Mutations in a minibinder against a Collinsella HEPN domain protein

The binder covers a largely hydrophobic helical face and a neighbouring strand of its target, the pEK499-p136 HEPN domain-containing protein from Collinsella. All structures and binding outcomes here come from computation rather than experiment.

Target sequence: MRLFSELAERNLFSTYAAALDWILSDHKFSVNLWDNKNKVQAFTKAFHRMEGVSQGRVHYEPKRGTTFPRLGEYRQHNKLFTFYIARGNSEARDLIRHIRNGIAHGHIHVHELDGELIVELLDFGKESNQPDRQTAYMVFPLRFLNDIFELYHQKEQQWVRNVNRK

Starting minibinder, 85 residues: MEELKRELEEVKRRASSKNGKNLSKEEKEKLIEEFIEIVEKYFGKIKNLEKDLEKLRRLIKKFIAKFGSGINILISLLNFFLQFI

Binder helix 4 lies along target F13, Y16, A17, L20 and L24, while helix 5 reaches the target strand around I108 and V110. Each candidate carries mutations made in the template, the best binder so far, and is compared with it.

(1) Predicted affinity after L49→F + S69→T stands below that of the template. Originally, L49 in helix 4 rests on target F13, and loop residue S69 hydrogen-bonds to the backbone of target A104. Both replacements add bulk and may crowd these sites, but the candidate has no reliable pose to confirm this.

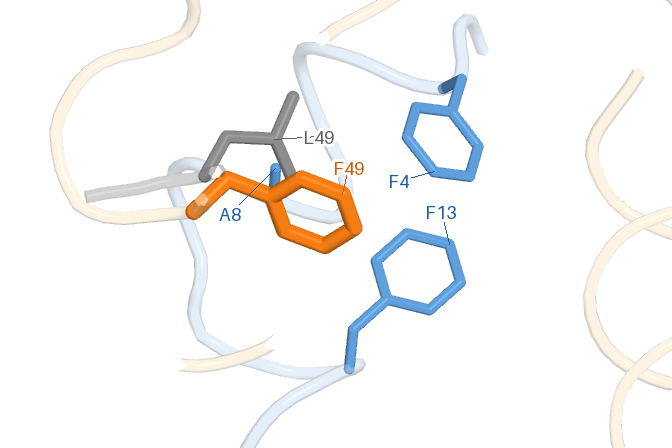
L49→F beside target F4, A8 and F13, with the old side chain gray, the new one orange and target residues blue. Here and below, any dashes link polar atoms that lie close in one sampled model; the description keeps to bonds found in a majority of the models.

(2) The L49→E + L77→F variant shows poorer predicted binding. The leucines contact target F13 and Y16, respectively, and their replacements cannot be placed with confidence. Glutamate may bury a charge against an aromatic ring, while phenylalanine may overfill the space beside helix 5.

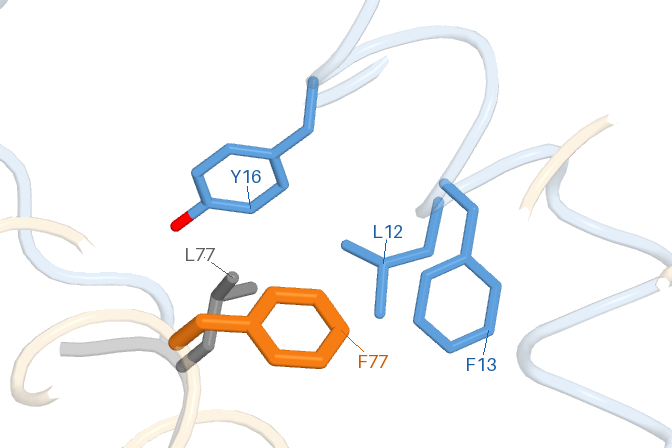
L77→F, overlaid on the earlier pose, with target L12, F13 and Y16.

(3) The I46→E + L59→K variant is modelled to bind less tightly than the template. Loop residue I46 only grazes target S5, whereas L59 in helix 4 sits among target A17, L20, D21 and L24. Losing that mostly nonpolar packing is the likelier cause, although the new contacts are uncertain.

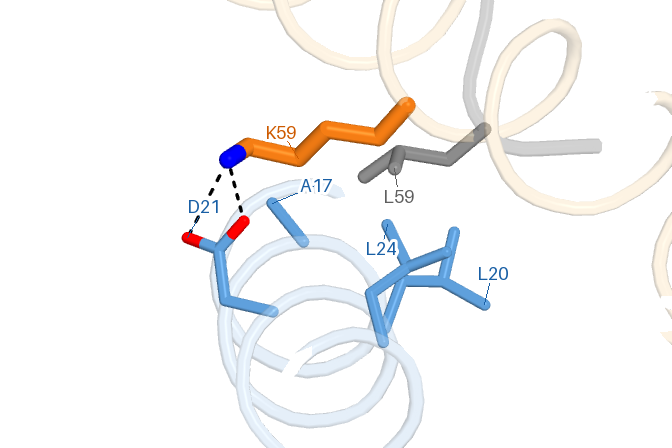
L59→K with target A17, L20, D21 and L24.

(4) The L56→K + S76→N variant shows reduced computed binding to the target. In the template, L56 in helix 4 meets target F13, Y16 and A17, and S76 in helix 5 hydrogen-bonds to the backbone of target I108. No dependable pose emerges; a buried lysine or an overlong hydrogen-bonding group could be responsible.

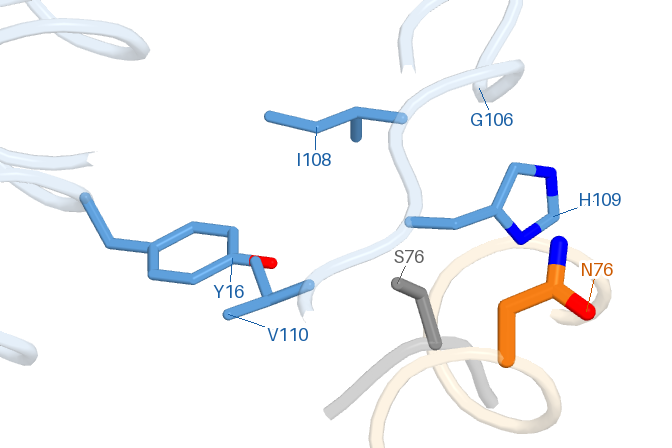
S76→N, overlaid on the earlier pose, near target Y16, I108 and V110.

(5) Expected affinity after L4→K + F63→W falls below the template's. L4 in helix 1 has no stable target contact, but F63 in helix 4 nestles among target L20, I23, L24 and A104. Tryptophan may be too large there, though its placement is unresolved.

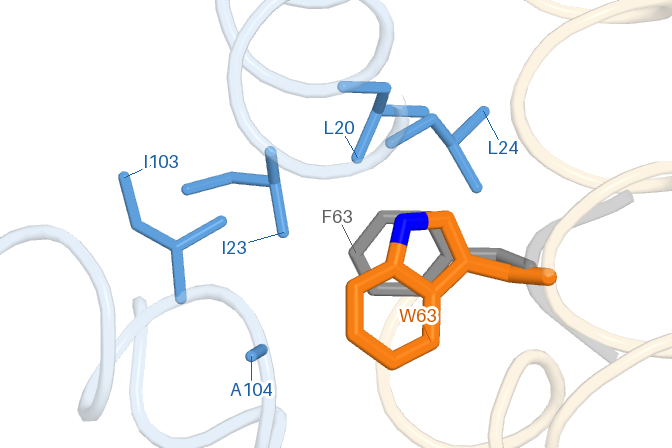
F63→W, overlaid on the earlier pose, with target L20, I23, L24 and A104.

(6) The N48→K + R58→K variant shows better predicted binding and becomes the template. Neither helix 4 position touches the target steadily before or after, so direct contacts do not explain the gain. Lysine generally suits a helix better than asparagine, which may contribute.

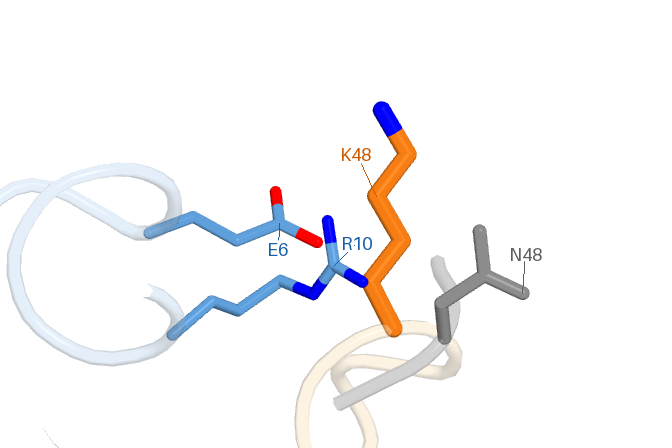
N48→K with target E6 and R10.

(7) The V39→I + S69→E variant is predicted to bind less tightly than the template. V39 in helix 3 makes no lasting target contact, while S69 bonds to the backbone of target A104 and touches target H105. The new arrangement is uncertain, but the losses with both threonine and glutamate suggest that this loop site suits a small hydrogen-bond donor.

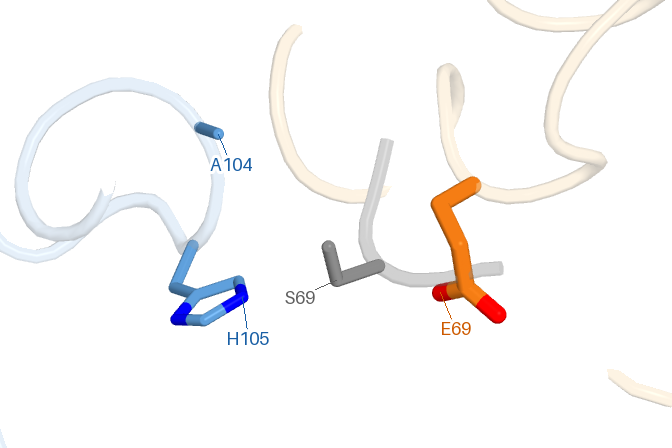
S69→E with target A104 and H105.

(8) The D52→N + F63→L variant shows greatly reduced modelled binding. In helix 4 of the template, D52 lies against target F13 and S14, and F63 occupies the patch around target L20 and I23. Leucine may underfill that patch, although the lost charge at 52 could also matter, and no trustworthy pose separates the two.

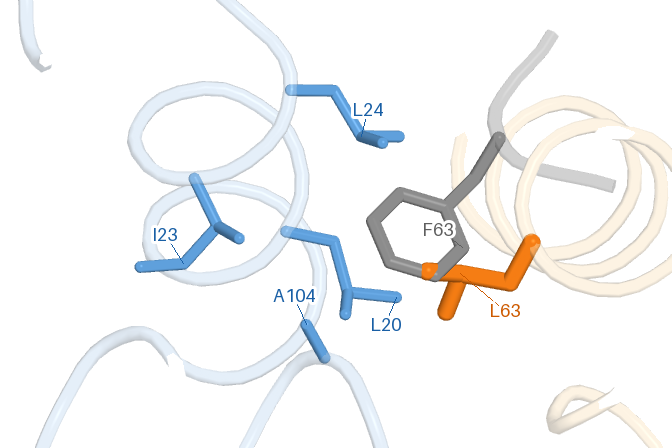
F63→L with target L20, I23, L24 and A104.

(9) Computed affinity after K48→R + L56→H stands far below the template's. K48 has no steady partner, whereas L56 covers target F13, Y16 and A17. The candidate cannot be positioned reliably, but histidine, like lysine earlier, is plausibly too polar for this surface.

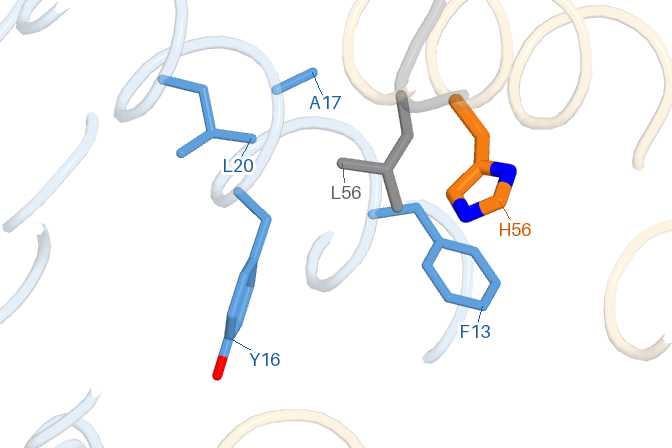
L56→H, overlaid on the earlier pose, with target F13, Y16, A17 and L20.

(10) The N72→G + S76→D variant shows much poorer predicted binding. In the template's helix 5, N72 hydrogen-bonds to the backbone of target H105, and S76 to target Y16 and the I108 backbone. The new contacts are unknown, but glycine may loosen the helix, and aspartate cannot replace serine as a donor.

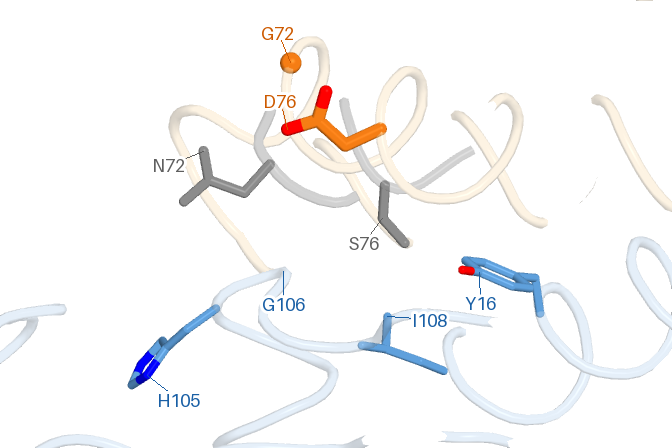
N72→G + S76→D, overlaid on the earlier pose, with target Y16, H105, G106 and I108.

(11) The L53→A + F63→W variant is expected to bind far less tightly than the template. Alanine probably gives up the packing of helix 4 residue L53 against target F13, while tryptophan may again crowd the patch around target L20. No clear binding mode emerges to apportion the loss.

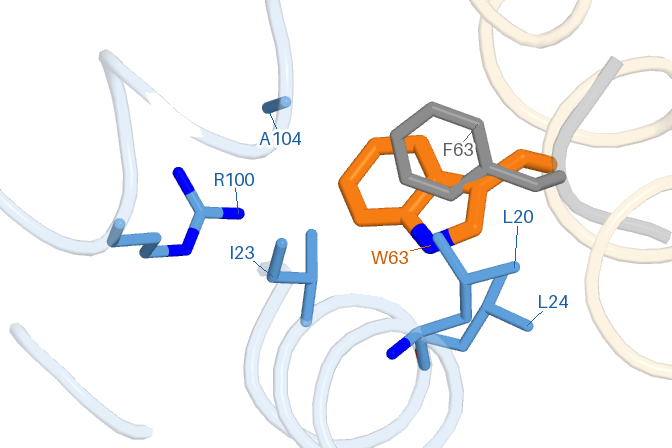
F63→W, overlaid on the earlier pose, near target L20, I23, L24, R100 and A104.

(12) The I60→M + F63→R variant shows sharply reduced computed binding. Both original helix 4 residues touch target L20, and their replacements have no settled placement. Arginine would bring charge into a nonpolar patch. Larger, smaller and charged substitutes for F63 all accompany losses, though always alongside another mutation.

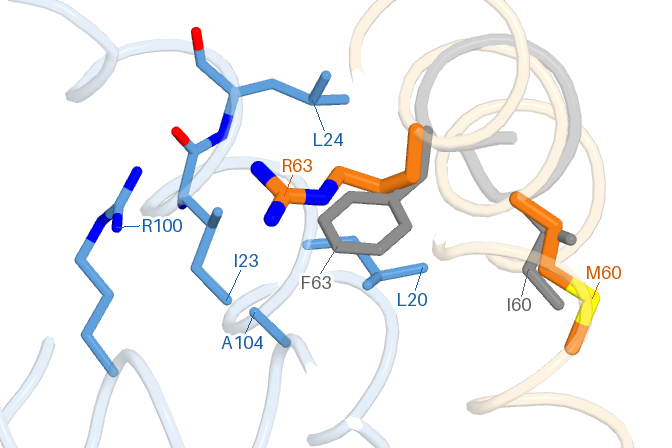
I60→M + F63→R, overlaid on the earlier pose, with target L20, I23, L24 and A104.

(13) Predicted affinity after K48→V + F80→Y lies far below the template's. K48 lacks a stable contact, while F80 in helix 5 fits against target L12, V110 and L117. The pose is uncertain; tyrosine may bury an unpaired hydroxyl, and valine may weaken helix 4.

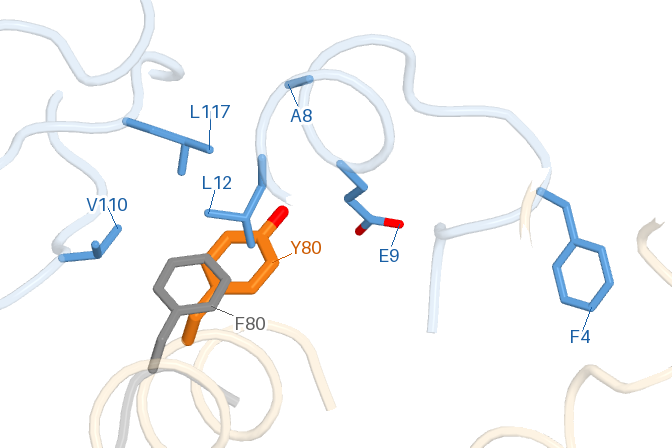
F80→Y with target residues including L12, V110 and L117.

(14) The F81→A + F84→M variant shows much better predicted binding and becomes the template. In helix 5, F81 touches target F13 and F84 has no steady partner by this stage. Afterwards, A81 meets target F4, and M84 lies against target R2 and E112, forming a backbone-to-backbone hydrogen bond with R2. Binder L8 and L49 also gain contact with target F4, and binder K48 with target E9. Removing bulky rings may let the binder settle closer, but neither mutation is tested alone.

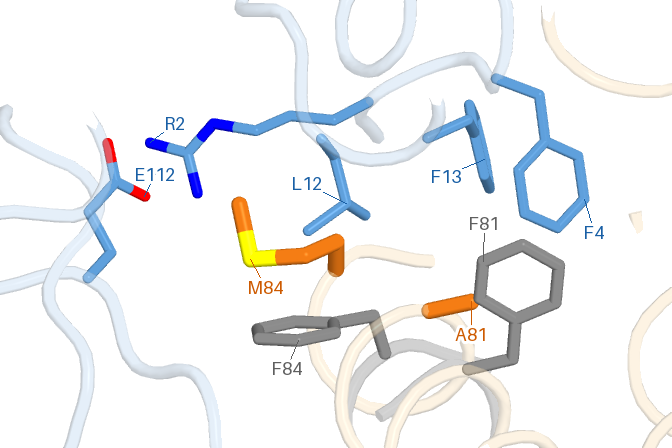
F81→A + F84→M with target R2, F4, L12, F13 and E112.

(15) The L4→F + I85→L variant is modelled to bind about as tightly as the template, which is retained. Binder position 4 gains contact with target F4, and terminal residue 85 goes from brushing target M1 and R2 to resting on target L3. This added packing brings no evident benefit.

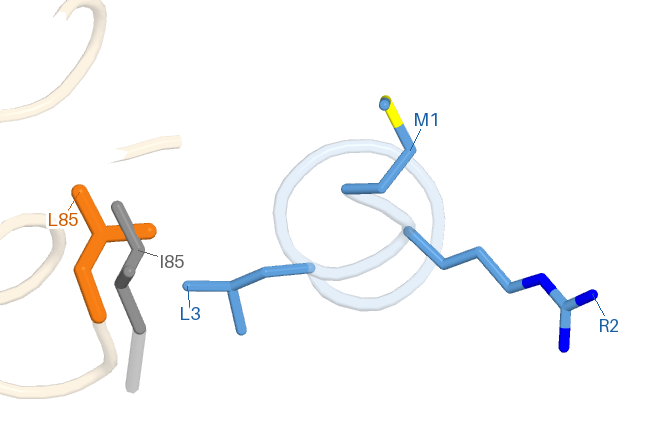
I85→L with target M1, R2 and L3.

(16) The N19→K + I46→N variant shows improved predicted binding and is carried forward. Position 19 in helix 2 has no steady target contact either way, and position 46 touches target S5 in both forms. Elsewhere, binder L4 replaces L8 against target F4, and binder F35 and F43 gain target F13 and R2, respectively. An indirect adjustment is plausible, but contacts at the mutated sites do not explain the gain.

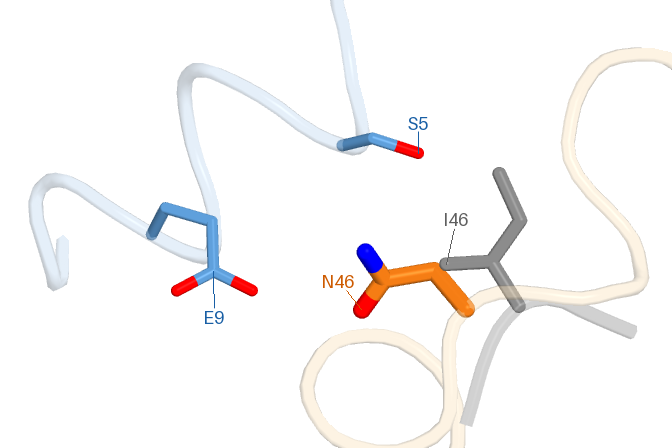
I46→N with target S5 and E9.

The best design overall is candidate 16, which carries N19→K + I46→N + N48→K + R58→K + F81→A + F84→M. Its interface is confidently modelled, and its predicted binding is far better than that of the start.

Final sequence: MEELKRELEEVKRRASSKKGKNLSKEEKEKLIEEFIEIVEKYFGKNKKLEKDLEKLRKLIKKFIAKFGSGINILISLLNFALQMI

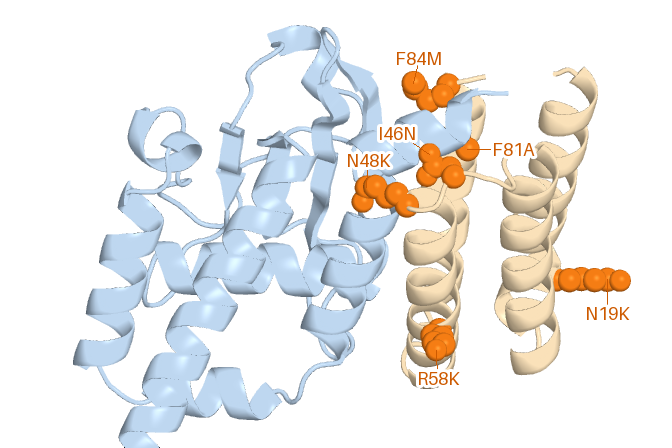
The final complex, with the target pale blue, the binder pale orange and side chains that differ from the start as orange spheres.

The predictions favor a hydrophobic binder face over target F13, Y16, A17 and L20, built from leucines at 49, 53, 56, 59 and 77. They favor phenylalanine at 63, against target L20, I23, L24 and A104, and at 80, against target L12, V110 and L117. Serines at 69 and 76 supply hydrogen bonds to the target backbone at A104 and I108. Near the target's N-terminus, a small residue at 81 together with a flexible nonpolar one at 84 is preferred to a pair of phenylalanines. Because mutations come in pairs, individual preferences remain inferences. On that basis, the changes to avoid are charged or polar groups in the hydrophobic face, a different size at 63, and larger side chains in place of the serines.